# Shaping a minibinder for a DUF6876 protein

The target is a protein containing a DUF6876 domain, and the sequence shown may cover only that domain.

Target sequence: MTLSKSDLSQFYGTTAYHPWSILFRNMFLTDGAKHVAEEGNAYWLMDAIASHQPDCLKHQMLREIQFWKLERKGNGAVLTCKKDSGHKPTVRQEIEFTDFPLDEIALYVAPIDDRRYVIMLPTEN

The binder has 90 residues and starts as: MSEEEEIEELRKKALRKIESLIDEAKEEGEDDLVLKQLEHMRDAIINPKDPNSRNSLIWFLHVGFGISLEKAKEIVNFWYELADDDDDNQ

Computed backbone of the complex, before any changes:
């Protein structure tokens, strides 16, 4: 099981929107996000992003696009969500333990329609 | 009931909930990926050893049972500690 940054460059669009959790029926993954979750053993990361959506979607800018980043720190990581690159994080969540294989990864969340949202790689936007 | 007994009772409840969700997913014809993720979480509740499942279980307790994230972390960490001890007895 090996996730590398070079693998991520192959994802420009998606063939489908993939459900992964009955707890988050309105959330989907692109091909690239699914690849990260599978090869990085990181479906928990998708769960974490999905769990914050009720709070995120109170903000107008976050209903249009969300900028998520996971950064490794020590044995864990910090997960943030920003409205834009120049804003302070709207969400900051510490992750106590993870062996996520990359030092960092960026993910976007965007609406599919009025009710459904998709997690994607920046290159798939 | 002691705190340790309450945490183990929650583990049993979590397992029953996961099994119920698996049954629901099969009845509804959910995507294979949804079923696979539920089955992986079920296995992790039974034998909590996979470090990546630790985070999934934390979020499951938080979302599925309305437990605060801080408490969910404490509970799942305890399940992992118990599993380390119990492995030597199997």
């Amino acid at each position: 099981m090996t996730l590398s940054k070079s693998d991520l460059s192959q994802f420009y669009g998606t063939t489908a929107y993939h459900p992964w959790s009955i707890l988050f029926r309105n959330m989907f993954l692109t091909d690239g996000a699914k690849h990260v979750a599978e090869e990085g053993n990181a479906y928990w990361l998708m769960d974490a992003i999905a769990s914050h959506q009720p709070d995120c979607l109170k903000h107008q800018m976050l209903r249009e696009i969300q900028f998520w980043k996971l950064e490794r720190k020590g044995n864990g990581a910090v997960l943030t969500c920003k409205k834009d690159s120049g804003h302070k994080p709207t969400v900051r969540q510490e992750i106590e333990f993870t062996d996520f294989p990359l030092d960092e990864i960026a993910l976007y969340v965007a609406p599919i329609d009025d009710r459904r949202y998709v997690i994607m790689l920046p290159t798939e936007n | 009931m002691s705190e340790e007994e309450e945490i183990e009772e929650l583990r049993k409840k979590a397992l029953r909930k996961i099994e119920s969700l698996i049954d629901e997913a099969k009845e509804e014809g959910e995507d294979d990926l949804v079923l696979k993720q539920l089955e992986h979480m079920r296995d992790a509740i039974i034998n909590p050893k996979d470090p990546n499942s630790r985070n999934s279980l934390i979020w499951f307790l938080h979302v599925g049972f309305g437990i605060s994230l801080e408490k969910a972390k404490e509970i799942v960490n305890f399940w992992y500690e118990l599993a380390d001890d119990d492995d030597d007895n199997q």

The target's site includes an exposed loop with P19, W20, S21, I22, L23, F24 and R25, a helical surface with Y43, W44, D47, A48 and S51, and a strand and loop running from Q93 to D99.

All structures and effects described here come from modelling, and none has been checked in the laboratory. Every change is made in the binder, and each mutant is compared with the baseline, the best design up to that point.

## E30L and Q37R

What do E30L and Q37R do together? Computed binding stays about level. Loop position 30 trades a salt bridge with target R25 for nonpolar contact with target I22. In helix 2, the longer R37 keeps touching target Y43 and also reaches W20. Binder N52 loses its hydrogen bond to target D99, so gains and losses may cancel. Neither change is kept.

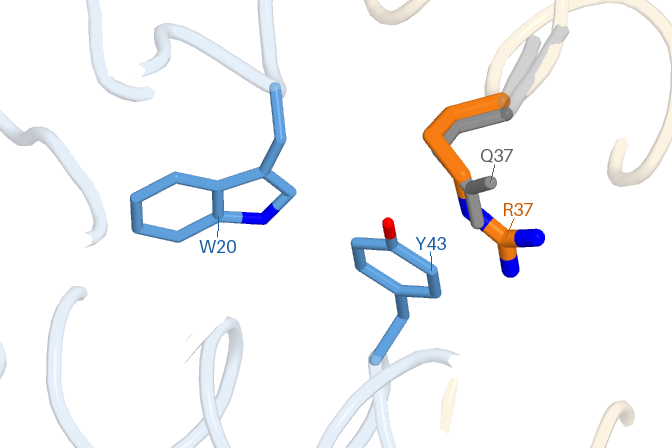
Q37R beside target W20 and Y43, with the old side chain gray, the new one orange and target residues blue. The close-ups each come from a single predicted structure, whose polar contacts are dashed; the text follows the consensus of the predictions, so the two can differ.

## Q37R and L69F

How does Q37R fare when paired with L69F? The prediction hardly moves. R37 again spans target W20 and Y43, and F69 in helix 4 rests against target Q93, which leucine only grazed. Binder V63 leaves target L23. The added contact brings no net benefit, and the baseline stands.

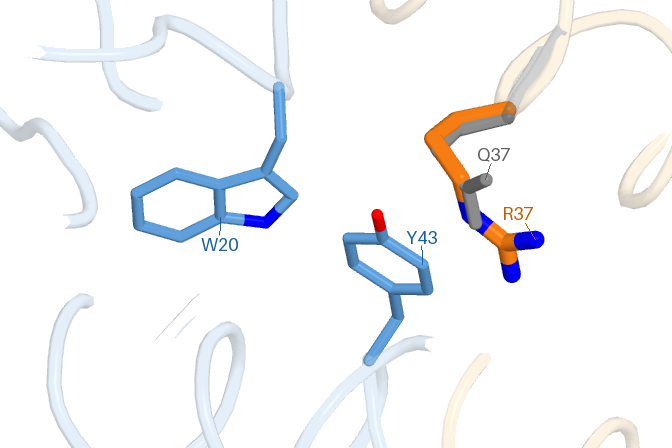
Q37R with target W20 and Y43.

## E28S, E30Q and R54D

What follows from E28S, E30Q and R54D? Computed binding goes down sharply, and the model cannot place the binder reliably. Binder E28, in helix 1, and E30 both formed salt bridges with target R25, which neutral replacements cannot make. R54 in helix 3 had no stable contact, but aspartate reverses its charge near an acidic part of the target. Either effect could contribute, and the set is dropped.

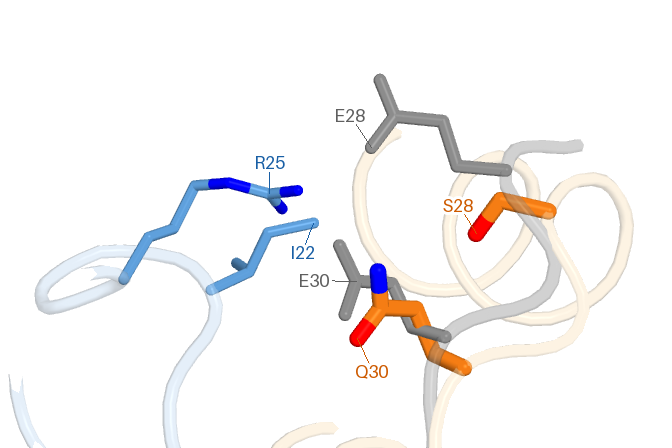
E30Q and E28S with target I22 and R25.

## N52D, W59F and N77S

Where do N52D, W59F and N77S leave the design? It comes out roughly even in the prediction. In helix 3, D52 hydrogen-bonds to target W44, T98 and the D99 backbone, but sits near D99's like charge. F59 keeps target A48 and Q93 while giving up tryptophan's contacts with D47 and S51. S77 in helix 4 loses the hydrogen bond to target E96. None is adopted.

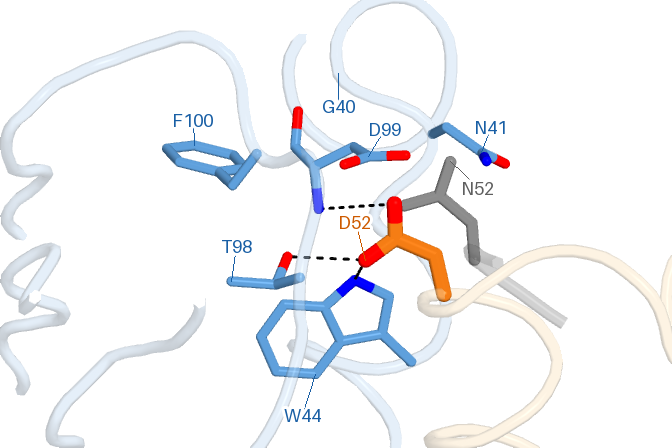
N52D among target N41, W44, T98 and D99.

## E30N, R54M and F60Y

What is the effect of E30N, R54M and F60Y? Predicted binding is essentially unchanged. N30 gives up the salt bridge to target R25, position 54 still has no lasting partner, and Y60 in helix 3 lies against target L23 as phenylalanine did. The bridge from position 30 appears dispensable. The starting design remains the baseline.

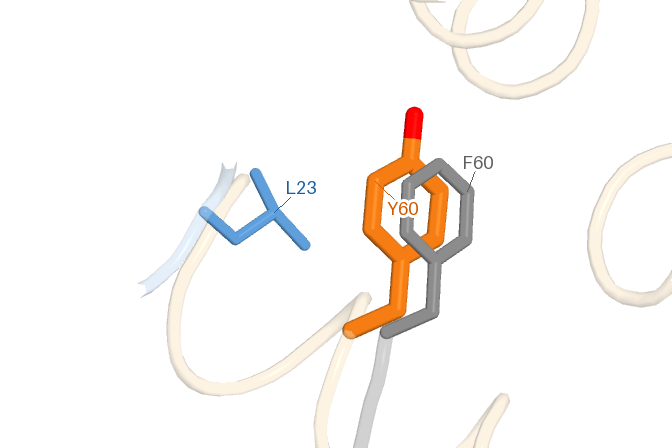
F60Y next to target L23.

## V34M and N55V

How does the interface respond to V34M and N55V? The modelled interface deteriorates badly. M34 in helix 2 touches the same target stretch as valine, P19 through I22, but binder E24 and D31 lose their hold on that loop, perhaps displaced by the longer side chain. V55 in helix 3 stays on target W44 and adds I95, but cannot make asparagine's hydrogen bond to the F97 backbone. Both changes are discarded.

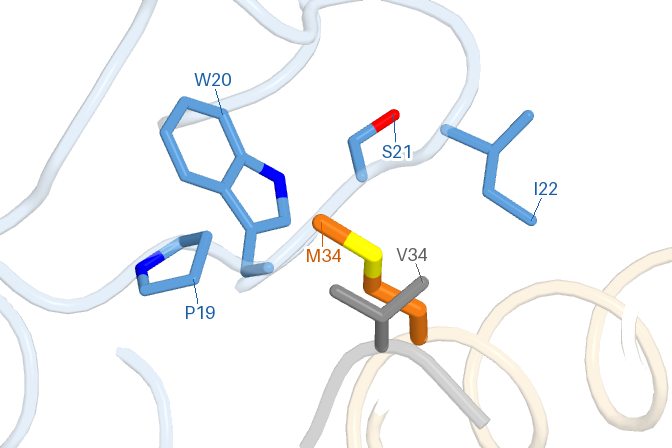
V34M against target P19, W20, S21 and I22.

## W59Y and K73R

What happens with W59Y and K73R? Computed binding goes up. Y59 keeps tryptophan's contacts with target D47, A48 and Q93, loses S51, and adds a hydrogen bond to Q93. In helix 4, K73 only brushed the target, whereas R73 forms a salt bridge with E96. Either new polar link may be responsible, and both changes enter the baseline.

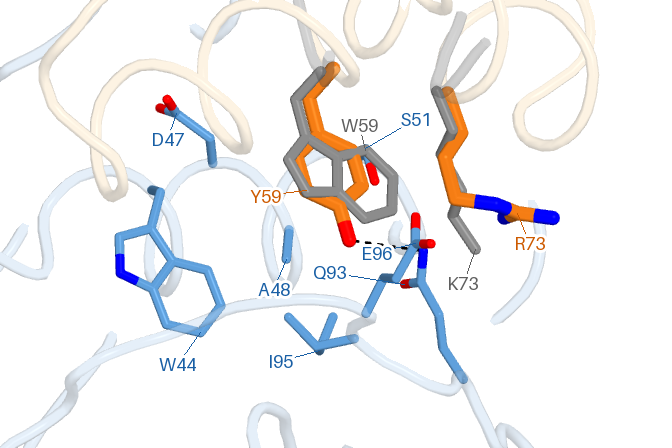
W59Y and K73R with target D47, A48, Q93 and E96.

## L33F, Y59H and R73K

What comes of L33F, Y59H and R73K? This mutant comes out behind in the prediction. F33 in helix 2 meets target W20, K34 and Y43, just as leucine did, and H59 preserves the hydrogen bond to target Q93. K73, however, loses the E96 salt bridge, and binder D31 and V34 slip off target P19 and I22, respectively. The lost bridge is a plausible cause, as is the bulk at position 33. The baseline is retained.

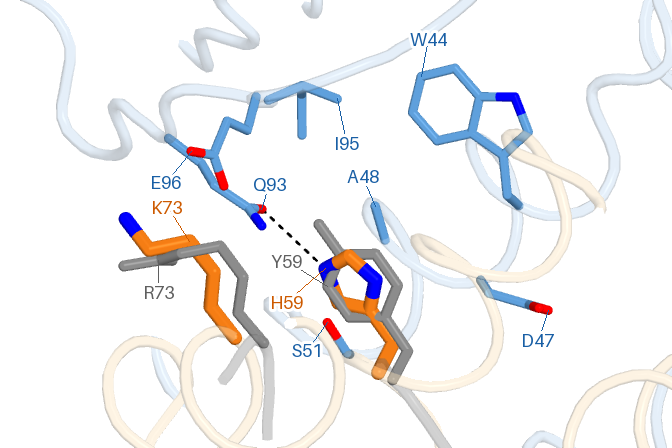
Y59H and R73K with target D47, A48, S51, Q93 and E96.

## D50S and N55Q

How do D50S and N55Q play out? They are computed to be strongly unfavorable and are not kept. Binder loop residue D50 was only marginally in touch with target N41, and serine has no stable contact. Q55 retains an amide and touches target W44 and I95, yet misses the F97 backbone hydrogen bond, as valine did. This suggests that asparagine's exact reach matters.

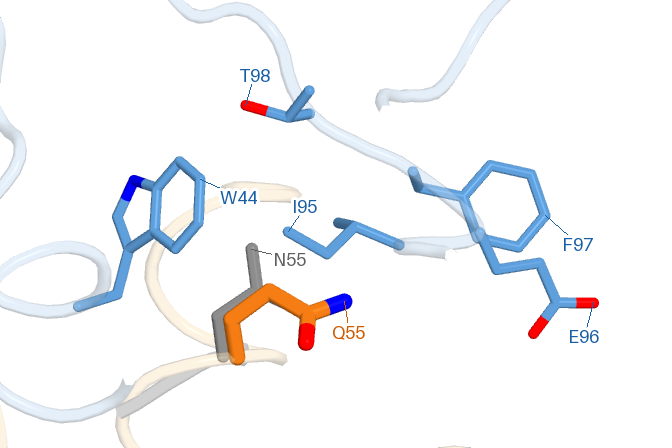
N55Q near target W44, I95 and F97.

## L21F, N52V and Y59F

What do L21F, N52V and Y59F bring? They are predicted to impair binding. F21 in helix 1 extends from target I22 to L23, but V52 cannot make asparagine's hydrogen bonds to target W44 and D99. F59 packs like tyrosine without the hydroxyl that bonded to target Q93. The lost polar links probably outweigh the added packing, and the baseline holds.

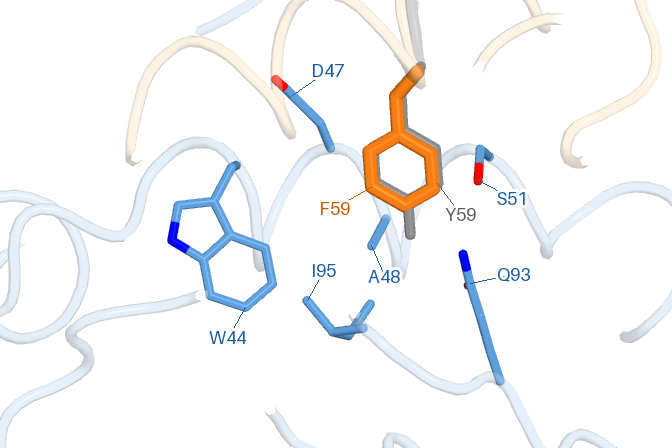
Y59F with target D47, A48 and Q93.

## L21V and A25V

How does the binder take L21V and A25V, both in helix 1? Computed binding holds about steady. V21 still contacts target I22, and position 25 still only skims it. Binder E24 and E28 lose their salt bridges with target R25, while binder Y59 and V63 pick up target S51 and L23. This edge seems able to rearrange at little cost. Neither change is carried forward.

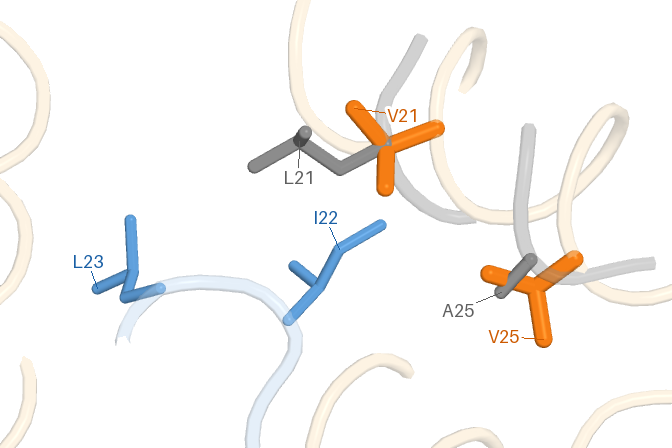
L21V and A25V beside target I22 and L23.

## E30L, Y59H and G64E

What results from E30L, Y59H and G64E? The modelled interface improves. L30 exchanges the target R25 salt bridge for packing against I22. The smaller H59 stays on target D47 and A48 and keeps the Q93 hydrogen bond. In helix 3, E64 reaches target L23, which glycine did not, presumably through the nonpolar part of its side chain; glutamate also suits a helix better.

E30L and Y59H appeared earlier in mutants that brought no gain, so G64E or the combination may be what matters. All three join the baseline.

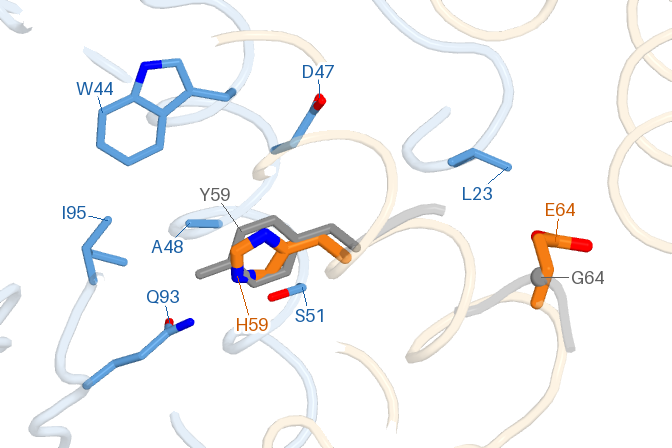
Y59H and G64E with target L23, D47, A48 and Q93.

## L33A, N52H and L69A

Where do L33A, N52H and L69A lead? The mutant falls far behind in the prediction. A33 loses most of leucine's packing against target W20 and Y43. A69 no longer reaches target Q93, and binder H59's hydrogen bond to Q93 also disappears. H52 still bonds to target D99, though not to W44. The shortened leucines may leave gaps on both flanks, but their share cannot be separated from histidine's. The set is rejected.

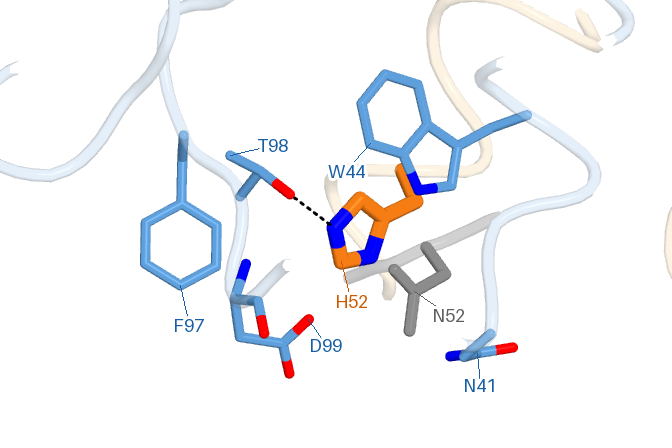
N52H among target W44, T98 and D99.

## E28A, S56A and H59R

What is the outcome of E28A, S56A and H59R? Computed binding goes down. A28 loses the salt bridge with target R25, and A56 in helix 3 loses serine's hydrogen bond to target D47. R59 bonds to target S51 as well as Q93, but binder F60 and V63 come away from target L23 and S51. Hydrogen bonding from position 59 apparently cannot offset these losses, so the baseline stays.

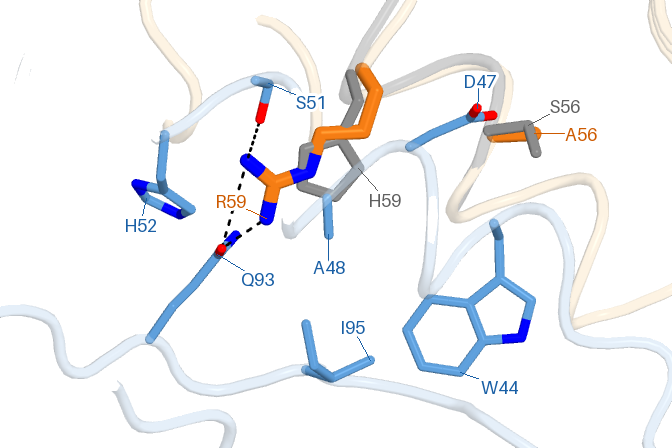
H59R and S56A with target D47, A48, S51 and Q93.

## L21D, N52M and F60Y

How do L21D, N52M and F60Y compare with the baseline? They are computed to be unfavorable and are set aside. D21 puts a charge against the nonpolar target I22. M52 touches target N41 and W44 without asparagine's hydrogen bonds to W44 and D99. Y60 stays on target L23, while binder E64 leaves it. Since F60Y was tolerated earlier, the other changes are likelier causes.

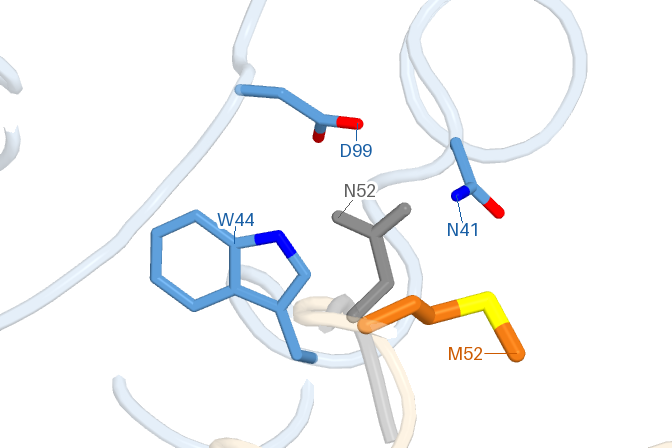
N52M with target N41, W44 and D99.

## L38Y and E64K

What happens when L38Y accompanies E64K? The modelled interface deteriorates severely. In helix 2, Y38 keeps leucine's contact with target I22 and adds hydrogen bonds to S21 and the I22 and L23 backbone. Yet binder D31 and V34 lose target P19, and binder L33 loses target W20, suggesting that the ring wedges the surfaces apart. K64 still touches target L23, though its reversed charge may also count. Neither is retained.

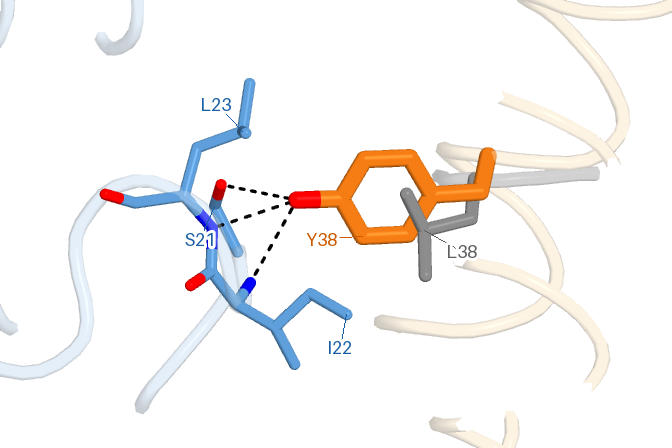
L38Y against target S21, I22 and L23.

## V34G and H62S

What do V34G and H62S do? They are predicted to impair binding greatly. Valine fitted against target P19 through I22, whereas glycine scarcely reaches W20 and can destabilize a helix. Binder D31 and R73 also lose packing with target P19 and E96. H62 in helix 3 only grazed target S51, so its replacement seems the lesser factor. The baseline is unchanged.

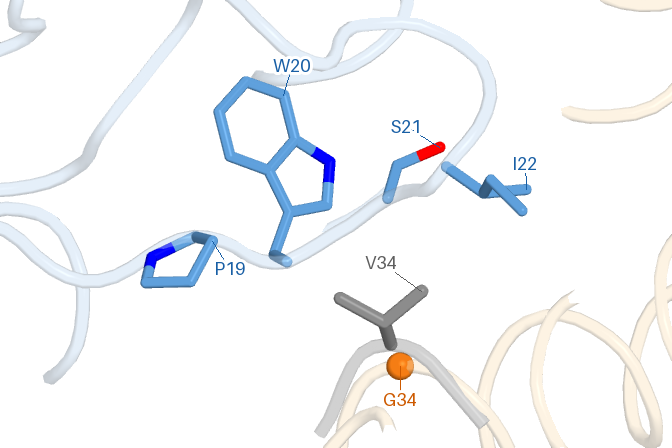
V34G with target P19, W20, S21 and I22.

## D31S and L38S

How does the design fare with D31S and L38S? It comes out about level in the prediction. Loop residue S31 keeps only faint contact with target P19, as does S38 with target I22, and binder E24 and L30 also leave I22. The contacts do not explain why so much lost packing costs so little. Neither change is adopted.

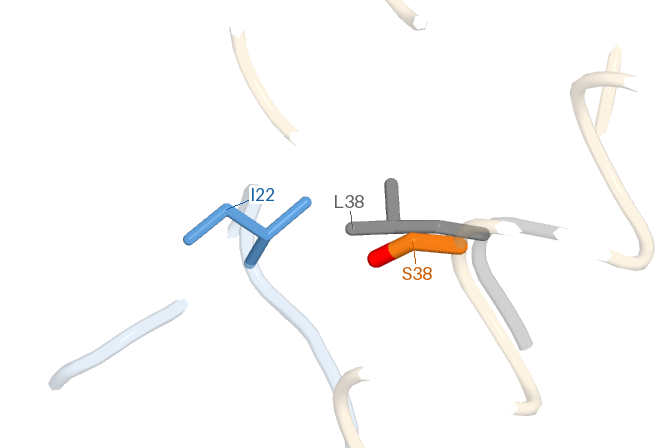
L38S beside target I22.

## The resulting design

The best design overall carries E30L, W59H, G64E and K73R. It comes out far ahead of the start in the prediction, with a confidently modelled interface.

Final sequence: MSEEEEIEELRKKALRKIESLIDEAKEEGLDDLVLKQLEHMRDAIINPKDPNSRNSLIHFLHVEFGISLEKAREIVNFWYELADDDDDNQ

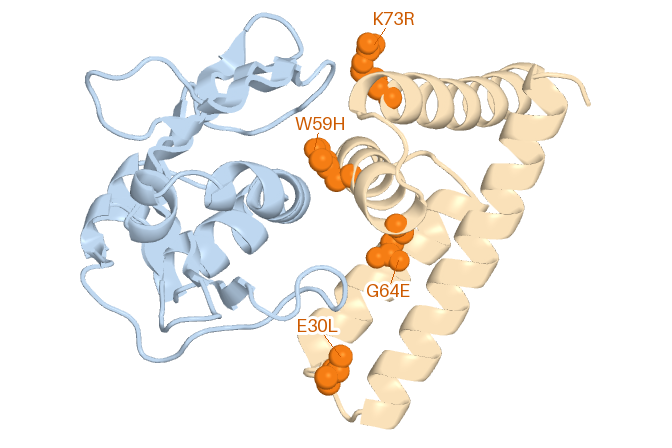
The whole final complex, with the target pale blue, the binder pale orange and side chains that differ from the start as orange spheres.

## What this target wants

Because the changes came in groups, the preferences at single positions are inferences. Against the target's P19–L23 loop, the predictions favor a compact valine at binder position 34 and leucine at 33, with L30 and E64 adding packing at the edges. Binder position 38 tolerates a smaller residue, while tyrosine appears too bulky.

Along the target's helix and strand, they favor well-placed polar groups on the binder. N55 bonds to the target's F97 backbone, N52 to W44 and D99, and S56 to D47; aspartate at 52 is tolerated in one combination. Histidine or tyrosine at binder position 59 combines packing with a hydrogen bond to target Q93, and R73 pairs with target E96.

The predictions argue against replacing binder N55, lengthening or removing the side chain at 34, making 52 nonpolar, or cutting the leucines at 33 and 69 to alanine. They also lean toward keeping binder E28 near target R25. Extra contacts are not enough when they come at the expense of the fit around them.